# Tuning an antibody Fv against an HxlR-type helix-turn-helix protein

A glutamate on one of the target's helices stood out at this site, with residues from both antibody chains gathered around it in the starting model. The target was an HTH hxlR-type domain-containing protein, possibly just one domain of it. All structures and binding outcomes here were computed rather than measured.

Target sequence: MTIYEKGPVCPVATTVNLIGSKWKLLILRELLTKTMRFKELERNIEGISQKMLTQDLRKLEQDGIVIRTVYAEVPPRVEYSLSELGETLRPIIHELRSWGLDYLELEKTQNVPNSK

Starting Fv: VH: EVQLVESGAEVKKPGASVKVSCKASGYDFTKHGIHWVRQAPGQRLEWMGWIYPKVDFAKYSQKFQDRVTITRDTSASTAYMELSSLRSEDTAIYYCARLSLYTTGGGGTVTHFVLDYWGQGTLVTVSS VL: QSALTQPASVSGSPGQSITISCTGTSSDVGRLDSVSWFQQHPGKAPKLMLYDASIRPSGVSSRFSGSKSGNTASLTISGLQAEDEADYYCSSRTSNFDEVFGGGTKLTVL

Backbone model:
Amino acid sequence: MTIYEKGPVCPVATTVNLIGSKWKLLILRELLTKTMRFKELERNIEGISQKMLTQDLRKLEQDGIVIRTVYAEVPPRVEYSLSELGETLRPIIHELRSWGLDYLELEKTQNVPNSK
Amino acid sequence: EVQLVESGAEVKKPGASVKVSCKASGYDFTKHGIHWVRQAPGQRLEWMGWIYPKVDFAKYSQKFQDRVTITRDTSASTAYMELSSLRSEDTAIYYCARLSLYTTGGGGTVTHFVLDYWGQGTLVTVSS
Amino acid sequence: QSALTQPASVSGSPGQSITISCTGTSSDVGRLDSVSWFQQHPGKAPKLMLYDASIRPSGVSSRFSGSKSGNTASLTISGLQAEDEADYYCSSRTSNFDEVFGGGTKLTVL
Repeated sequence: MTIYEKGPVCPVATTVNLIGSKWKLLILRELLTKTMRFKELERNIEGISQKMLTQDLRKLEQDGIVIRTVYAEVPPRVEYSLSELGETLRPIIHELRSWGLDYLELEKTQNVPNSK
Repeated sequence: EVQLVESGAEVKKPGASVKVSCKASGYDFTKHGIHWVRQAPGQRLEWMGWIYPKVDFAKYSQKFQDRVTITRDTSASTAYMELSSLRSEDTAIYYCARLSLYTTGGGGTVTHFVLDYWGQGTLVTVSS
Repeated sequence: QSALTQPASVSGSPGQSITISCTGTSSDVGRLDSVSWFQQHPGKAPKLMLYDASIRPSGVSSRFSGSKSGNTASLTISGLQAEDEADYYCSSRTSNFDEVFGGGTKLTVL
């Protein structure tokens, strides 16, 4: 890629800028299972604050990865789902999970010194 | 109602380029991928690539990646496919099609990728 | 060479049922994730007839039905009519999110 060869643009850094936070990756993990409402995401992602969930959903929507849909009901129902672009991240999330599972198994068998 | 309207037929010489437009209406253009599919006379449908218009993300089939560029203009709700270095075997009808993600069970767990609406097709003839 | 194989042609008489097969020939396409069927009359754009192997979009006759078993999807047309004479294509999606079309089947109504 021409930009990569001439400057600081790195494809890995580009991906990290788009999805490379703990909370964004966990939001993606959840939305790969089904369309969800805000409270479902908040409940399923242990430790996330409402502020952080709002910020990361907004950024993912701006970047075209998440679709926010508002249904005209009383009260309005709001749902979040992956876009076609967001669905292309599925193999990446699966590999992250696979690697994490292997690491957890290593901890069980070797008492690996914990990185805090 | 959803409509995709393509630009008119083109006649080109070998080595030239062609740019086909696909104007969308009746839906939020930025929320659906636009795919390009061609069909040479008497031949099967052949997928060329797609764009997700929200962020100008495009991906191409390996066969066409060196010669095809897919772009869009969100203010005009229009996608474009440009094929360069034309050859006689590029004579075909070029279709745009909208991709929708359908879910089973009213917000369920299964997502289906569906090319649900197609443009009328643009005949491109490449002759010497 | 197509990763989705269809018979080149099939024929039937009015009122009969016919079946068109679509077989995945690679491990990726053989999963038949998100199979669609399209009808194409001469000079016209393809029309979506079935998605997810068996679901009819609104406005498609119940004479069209579909199934999937293993690496083969099937389109069945019952009560065959003259206007059903067309080319029929299956499609599926690869793990890289490319679309793949079958070679097409020409249906002749006798």

Numbering runs sequentially along each chain, not by an antibody scheme. The glutamate was target E84, which accepted a hydrogen bond from heavy-chain H35 and formed a salt bridge with light-chain R93. Each variant was built on the running best and compared with it.

## Heavy-chain F57->I

Heavy-chain F57, in CDR-H2, rested against target L85. With isoleucine there, computed binding went down. The complex could not be placed reliably, so there were no new contacts to interpret. Possibly the shorter, branched side chain could not cover the leucine as a flat ring did.

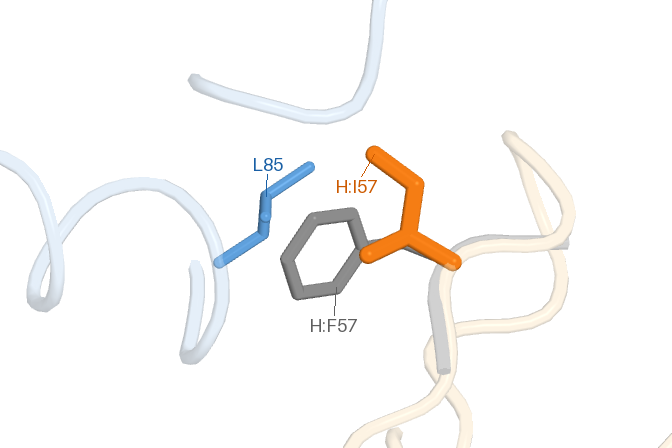
Heavy-chain F57->I beside target L85, with the old side chain in gray, the new one in orange and target residues in blue. Dashes in these pictures mark polar contacts in a single prediction; the description keeps to bonds found in a majority of the models.

## Heavy-chain G33->K

Heavy-chain G33, in CDR-H1, only grazed target E84. Swapping it for lysine sent computed binding down, again without a trustworthy binding pose. A positive charge near a glutamate sounds attractive, but there may have been no room for a long side chain.

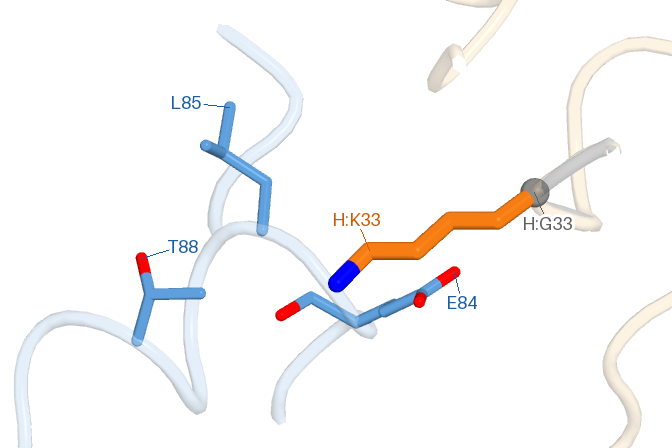
Heavy-chain G33->K, laid onto the earlier design's pose, with target E84, L85 and T88.

## Heavy-chain L99->S

In CDR-H3, heavy-chain L99 lay against target E84. Computed binding went up sharply with serine, and this variant became the running best. The serine hydrogen-bonded to E84, while heavy-chain K54 lost its packing against target G64. An enclosed carboxylate needs polar partners in place of water, so trading a greasy neighbor for a small donor likely explained the gain.

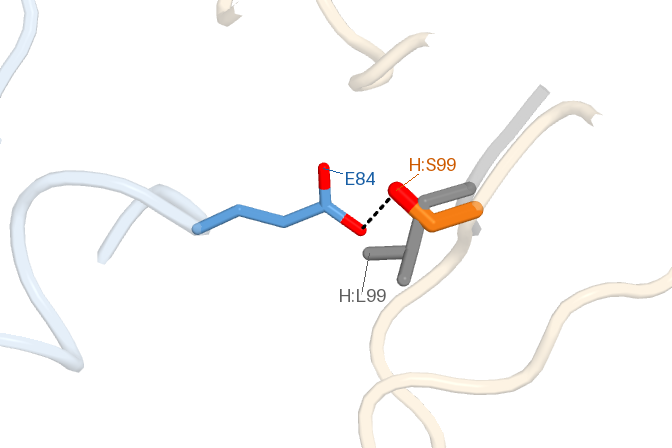
Heavy-chain L99->S next to target E84.

## Heavy-chain S100->H and light-chain F97->T

Heavy-chain S100, in CDR-H3, had no lasting target contact, whereas light-chain F97, in CDR-L3, spanned target E87, T88 and P91. Together, the swaps brought computed binding down.

The histidine found no steady partner, and the threonine kept only target T88. Heavy-chain K31 and V55 also lost their packing against target I67 and D63, respectively, while heavy-chain K54 regained target G64. Reduced coverage of the helix may have contributed, but the swaps could not be judged separately.

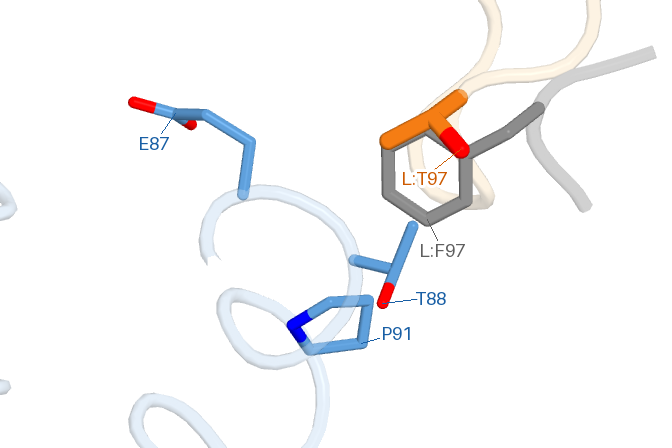
Light-chain F97->T with target E87, T88 and P91.

## Light-chain F97->G

This variant changed only light-chain F97, removing the ring that covered target E87, T88 and P91. Down went computed binding. Glycine held no stable contact, and the lost packing, perhaps along with a floppier loop, was a plausible cause.

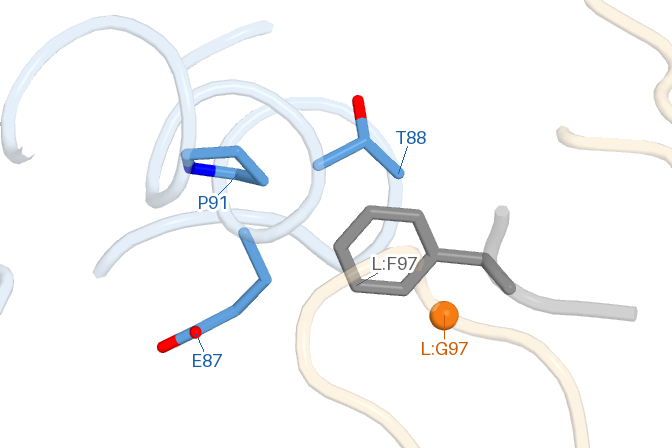
Light-chain F97->G with target E87, T88 and P91.

## Heavy-chain K54->Q and L101->K

In the running best, heavy-chain K54 (CDR-H2) brushed target E61, Q62 and G64, and heavy-chain L101 (CDR-H3) just reached target L82. Computed binding went up, and both swaps were carried forward.

The glutamine hydrogen-bonded to the backbone of target E61, and the new lysine to target S81 and the backbone of target L82. Turning glancing contacts into hydrogen bonds probably helped, though neither swap was tested alone.

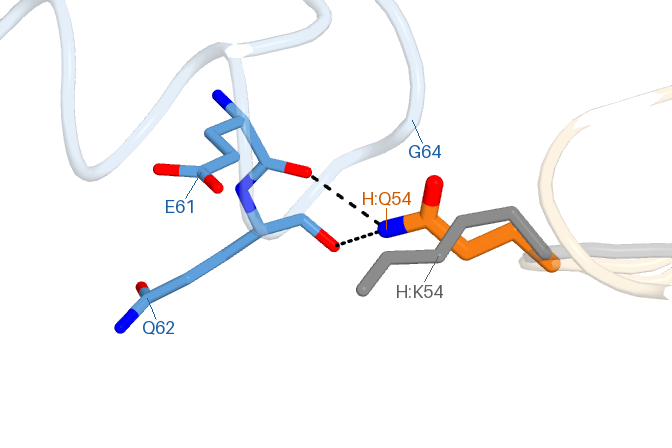
Heavy-chain K54->Q near target E61, Q62 and G64.

## Light-chain S95->H

Light-chain S95, in CDR-L3, skimmed target P91. Histidine left computed binding about level and was not kept. It made the same marginal contact, suggesting that the extra bulk added little useful surface.

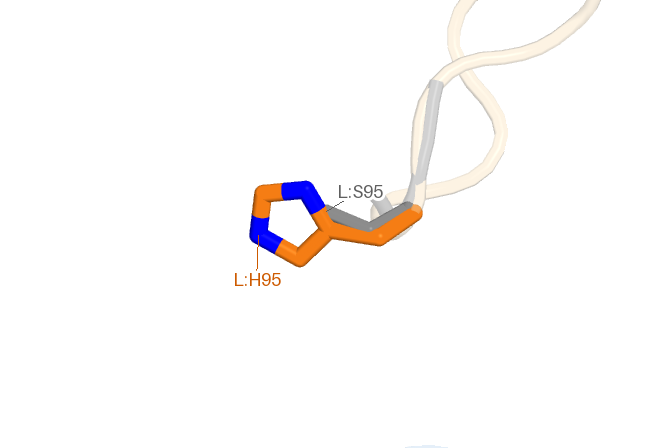
Light-chain S95->H, with no target residue close enough to be drawn.

## Light-chain N96->G

Next door, light-chain N96 had no persistent contact with the target. Computed binding hardly moved with glycine, so the running best stood. Glycine made no steady contact either, and there was presumably little to lose.

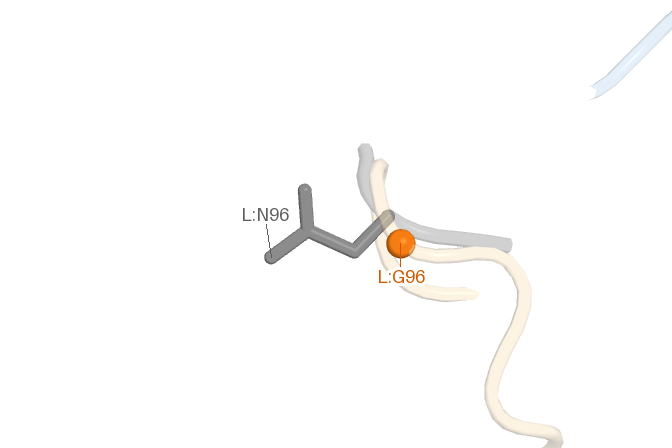
Light-chain N96->G, with no target residue near enough to show.

## Heavy-chain T109->R

Heavy-chain T109, in CDR-H3, leaned on target K34. The arginine variant showed essentially unchanged computed binding and was set aside. Arginine only brushed target T33, K34 and T35, so this edge of the site appeared tolerant but offered it no firm partner.

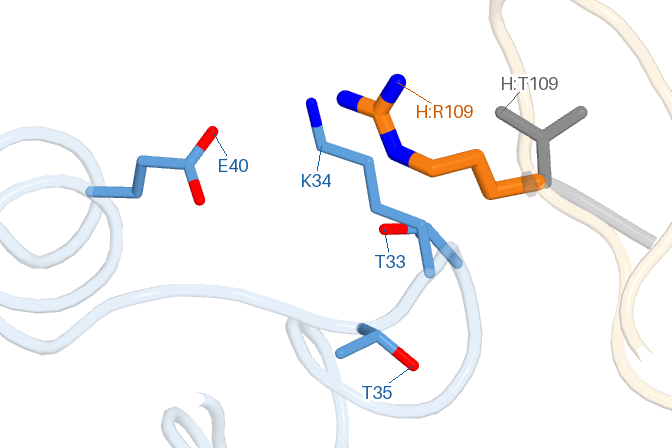
Heavy-chain T109->R with target T33, K34, T35 and E40.

## Heavy-chain Y52->F

Heavy-chain Y52, in CDR-H2, sat against target G64, S83 and L85. Removing its hydroxyl made no real difference to computed binding, and tyrosine stayed. Phenylalanine covered the same residues, which suggested that the ring did the work.

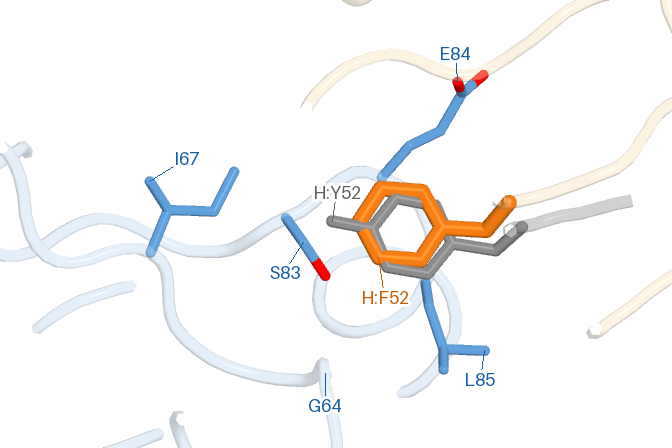
Heavy-chain Y52->F among target G64, I67, S83, E84 and L85.

## Heavy-chain F113->Y

Heavy-chain F113, in CDR-H3, lay across target S83, E84 and E87. Adding a hydroxyl pushed computed binding up, giving a new running best. Tyrosine retained the packing and hydrogen-bonded to the backbone of target L82 and E84. The hydroxyl likely satisfied backbone groups that phenylalanine could not.

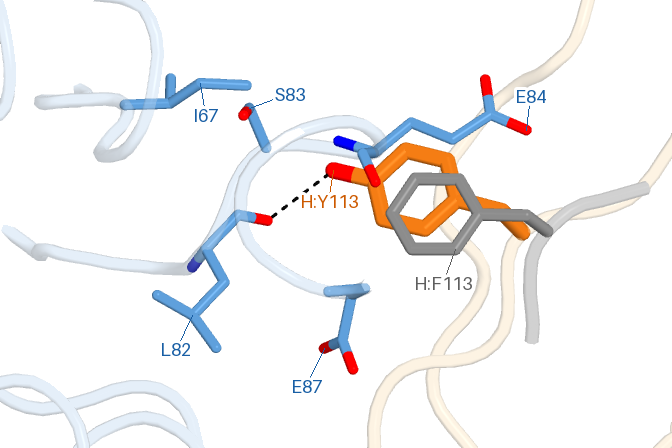
Heavy-chain F113->Y with target I67, L82, S83, E84 and E87.

## Heavy-chain G33->M and V110->F

Heavy-chain G33 was barely in reach of target E84, as heavy-chain V110 (CDR-H3) was of target T33. Computed binding went down when both were enlarged.

Methionine pressed against target E84, phenylalanine found no steady contact, and heavy-chain K31 picked up target I67. Meanwhile, E84 lost its hydrogen bond from heavy-chain H35 and its packing with heavy-chain W50, and heavy-chain Y113 let go of the target L82 backbone. Crowding at heavy-chain position 33 would fit the lysine result too, although V110->F could have shared the blame.

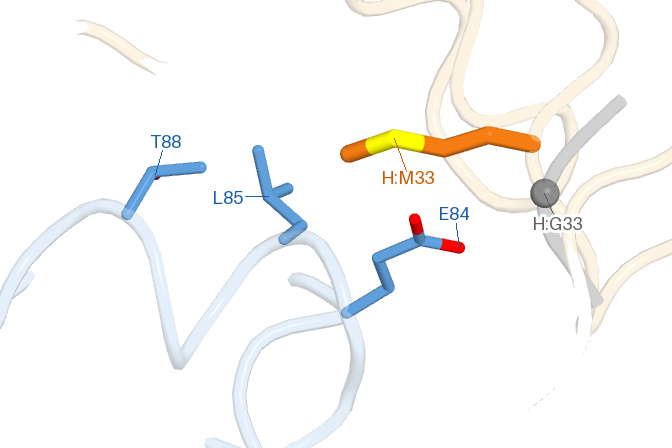
Heavy-chain G33->M with target E84, L85 and T88.

## Heavy-chain Y113->K

Heavy-chain Y113 combined backbone hydrogen bonds to target L82 and E84 with packing across target S83, E84 and E87. Lysine took computed binding down, and tyrosine was retained.

Despite the nearby glutamates, the lysine made no lasting contact. Target E84 lost heavy-chain H35 and light-chain R93 as partners, meeting heavy-chain Y52 and the heavy-chain G33 backbone instead, while heavy-chain K31 reached target I67. The ring had apparently helped hold the arrangement around E84.

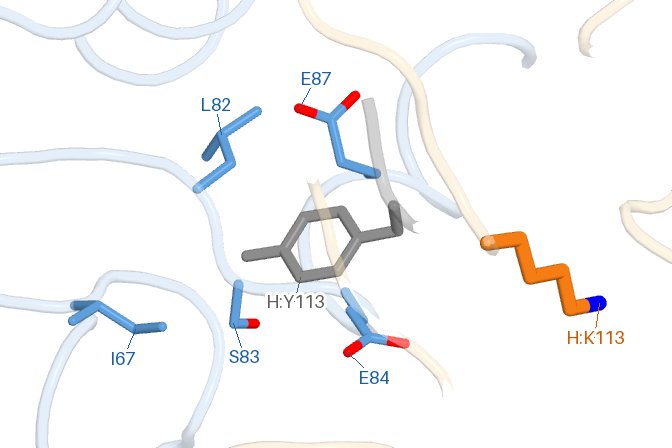
Heavy-chain Y113->K with target I67, L82, S83, E84 and E87.

## Heavy-chain W50->N

Heavy-chain W50, in CDR-H2, flanked target E84. With asparagine, computed binding went down steeply. The smaller residue scarcely reached E84, and heavy-chain Q54 traded its hydrogen bond to target E61 for packing against target G64. New contacts from heavy-chain K31 to target I67 and the R68 backbone did not compensate. The indole probably formed a wall that kept the interface seated.

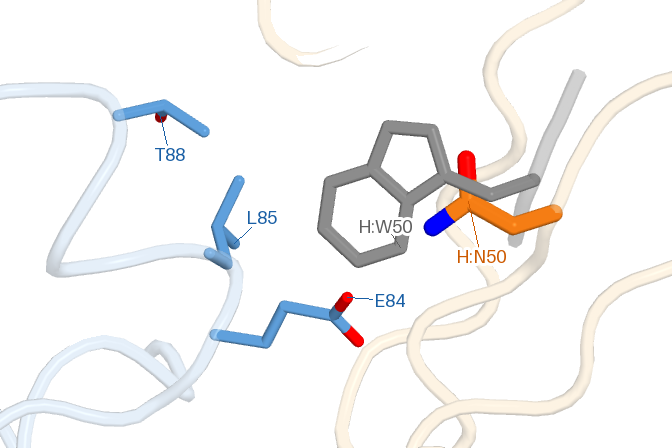
Heavy-chain W50->N with target E84, L85 and T88.

## Light-chain F97->P

Light-chain F97 still covered target E87, T88 and P91 when it was swapped for proline. Computed binding held roughly steady, and the running best was unchanged.

Proline only grazed target E84 and T88. However, light-chain N96 now rested on target E87, and heavy-chain W50 gained a hydrogen bond to E84 and packing against target L85. These contacts, not gained with glycine or threonine, may have offset the missing aromatic ring.

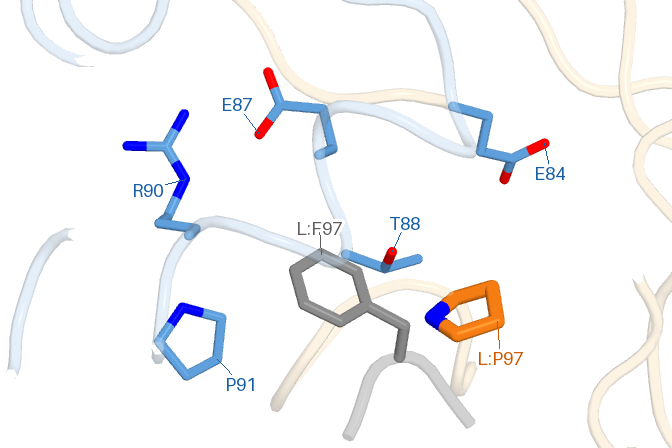
Light-chain F97->P with target E84, E87, T88, R90 and P91.

## The overall best design

The best design carried heavy-chain K54->Q, L99->S, L101->K and F113->Y, with the light chain unchanged. Its computed binding was far above that of the start, and its interface was confidently predicted.

Final Fv: VH: EVQLVESGAEVKKPGASVKVSCKASGYDFTKHGIHWVRQAPGQRLEWMGWIYPQVDFAKYSQKFQDRVTITRDTSASTAYMELSSLRSEDTAIYYCARSSKYTTGGGGTVTHYVLDYWGQGTLVTVSS VL: QSALTQPASVSGSPGQSITISCTGTSSDVGRLDSVSWFQQHPGKAPKLMLYDASIRPSGVSSRFSGSKSGNTASLTISGLQAEDEADYYCSSRTSNFDEVFGGGTKLTVL

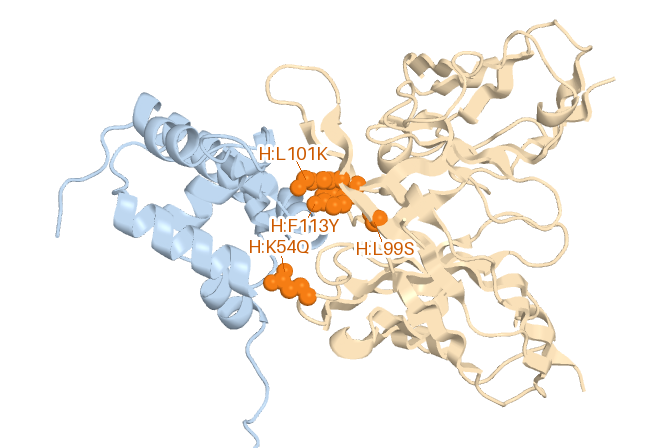
The whole final complex, with the target in pale blue, the binder in pale orange and side chains that differ from the start as orange spheres.

## What the predictions favored

Above all, the predictions favored a fitted polar pocket for target E84: hydrogen bonds from heavy-chain H35 and a small serine at heavy-chain 99, a salt bridge from light-chain R93, and heavy-chain W50 as a bulky wall.

Around that pocket they favored aromatic rings. Tyrosine suited heavy-chain 113, where its hydroxyl reached the target backbone. Near target L85, heavy-chain 57 preferred phenylalanine to isoleucine, while heavy-chain 52 accepted tyrosine or phenylalanine. Light-chain F97 covered target E87, T88 and P91, with proline a comparable alternative. Farther out, heavy-chain Q54 and K101 were favored as a pair, hydrogen-bonding to the target E61 backbone and target S81.

The changes to avoid were enlarging heavy-chain G33, replacing the rings at heavy-chain 50, 57 or 113 with the non-aromatic residues tried, and stripping light-chain 97 to glycine. Lysine at heavy-chain 33 or 113 lowered computed binding despite the acidic neighbor, so fit appeared to matter more than charge alone.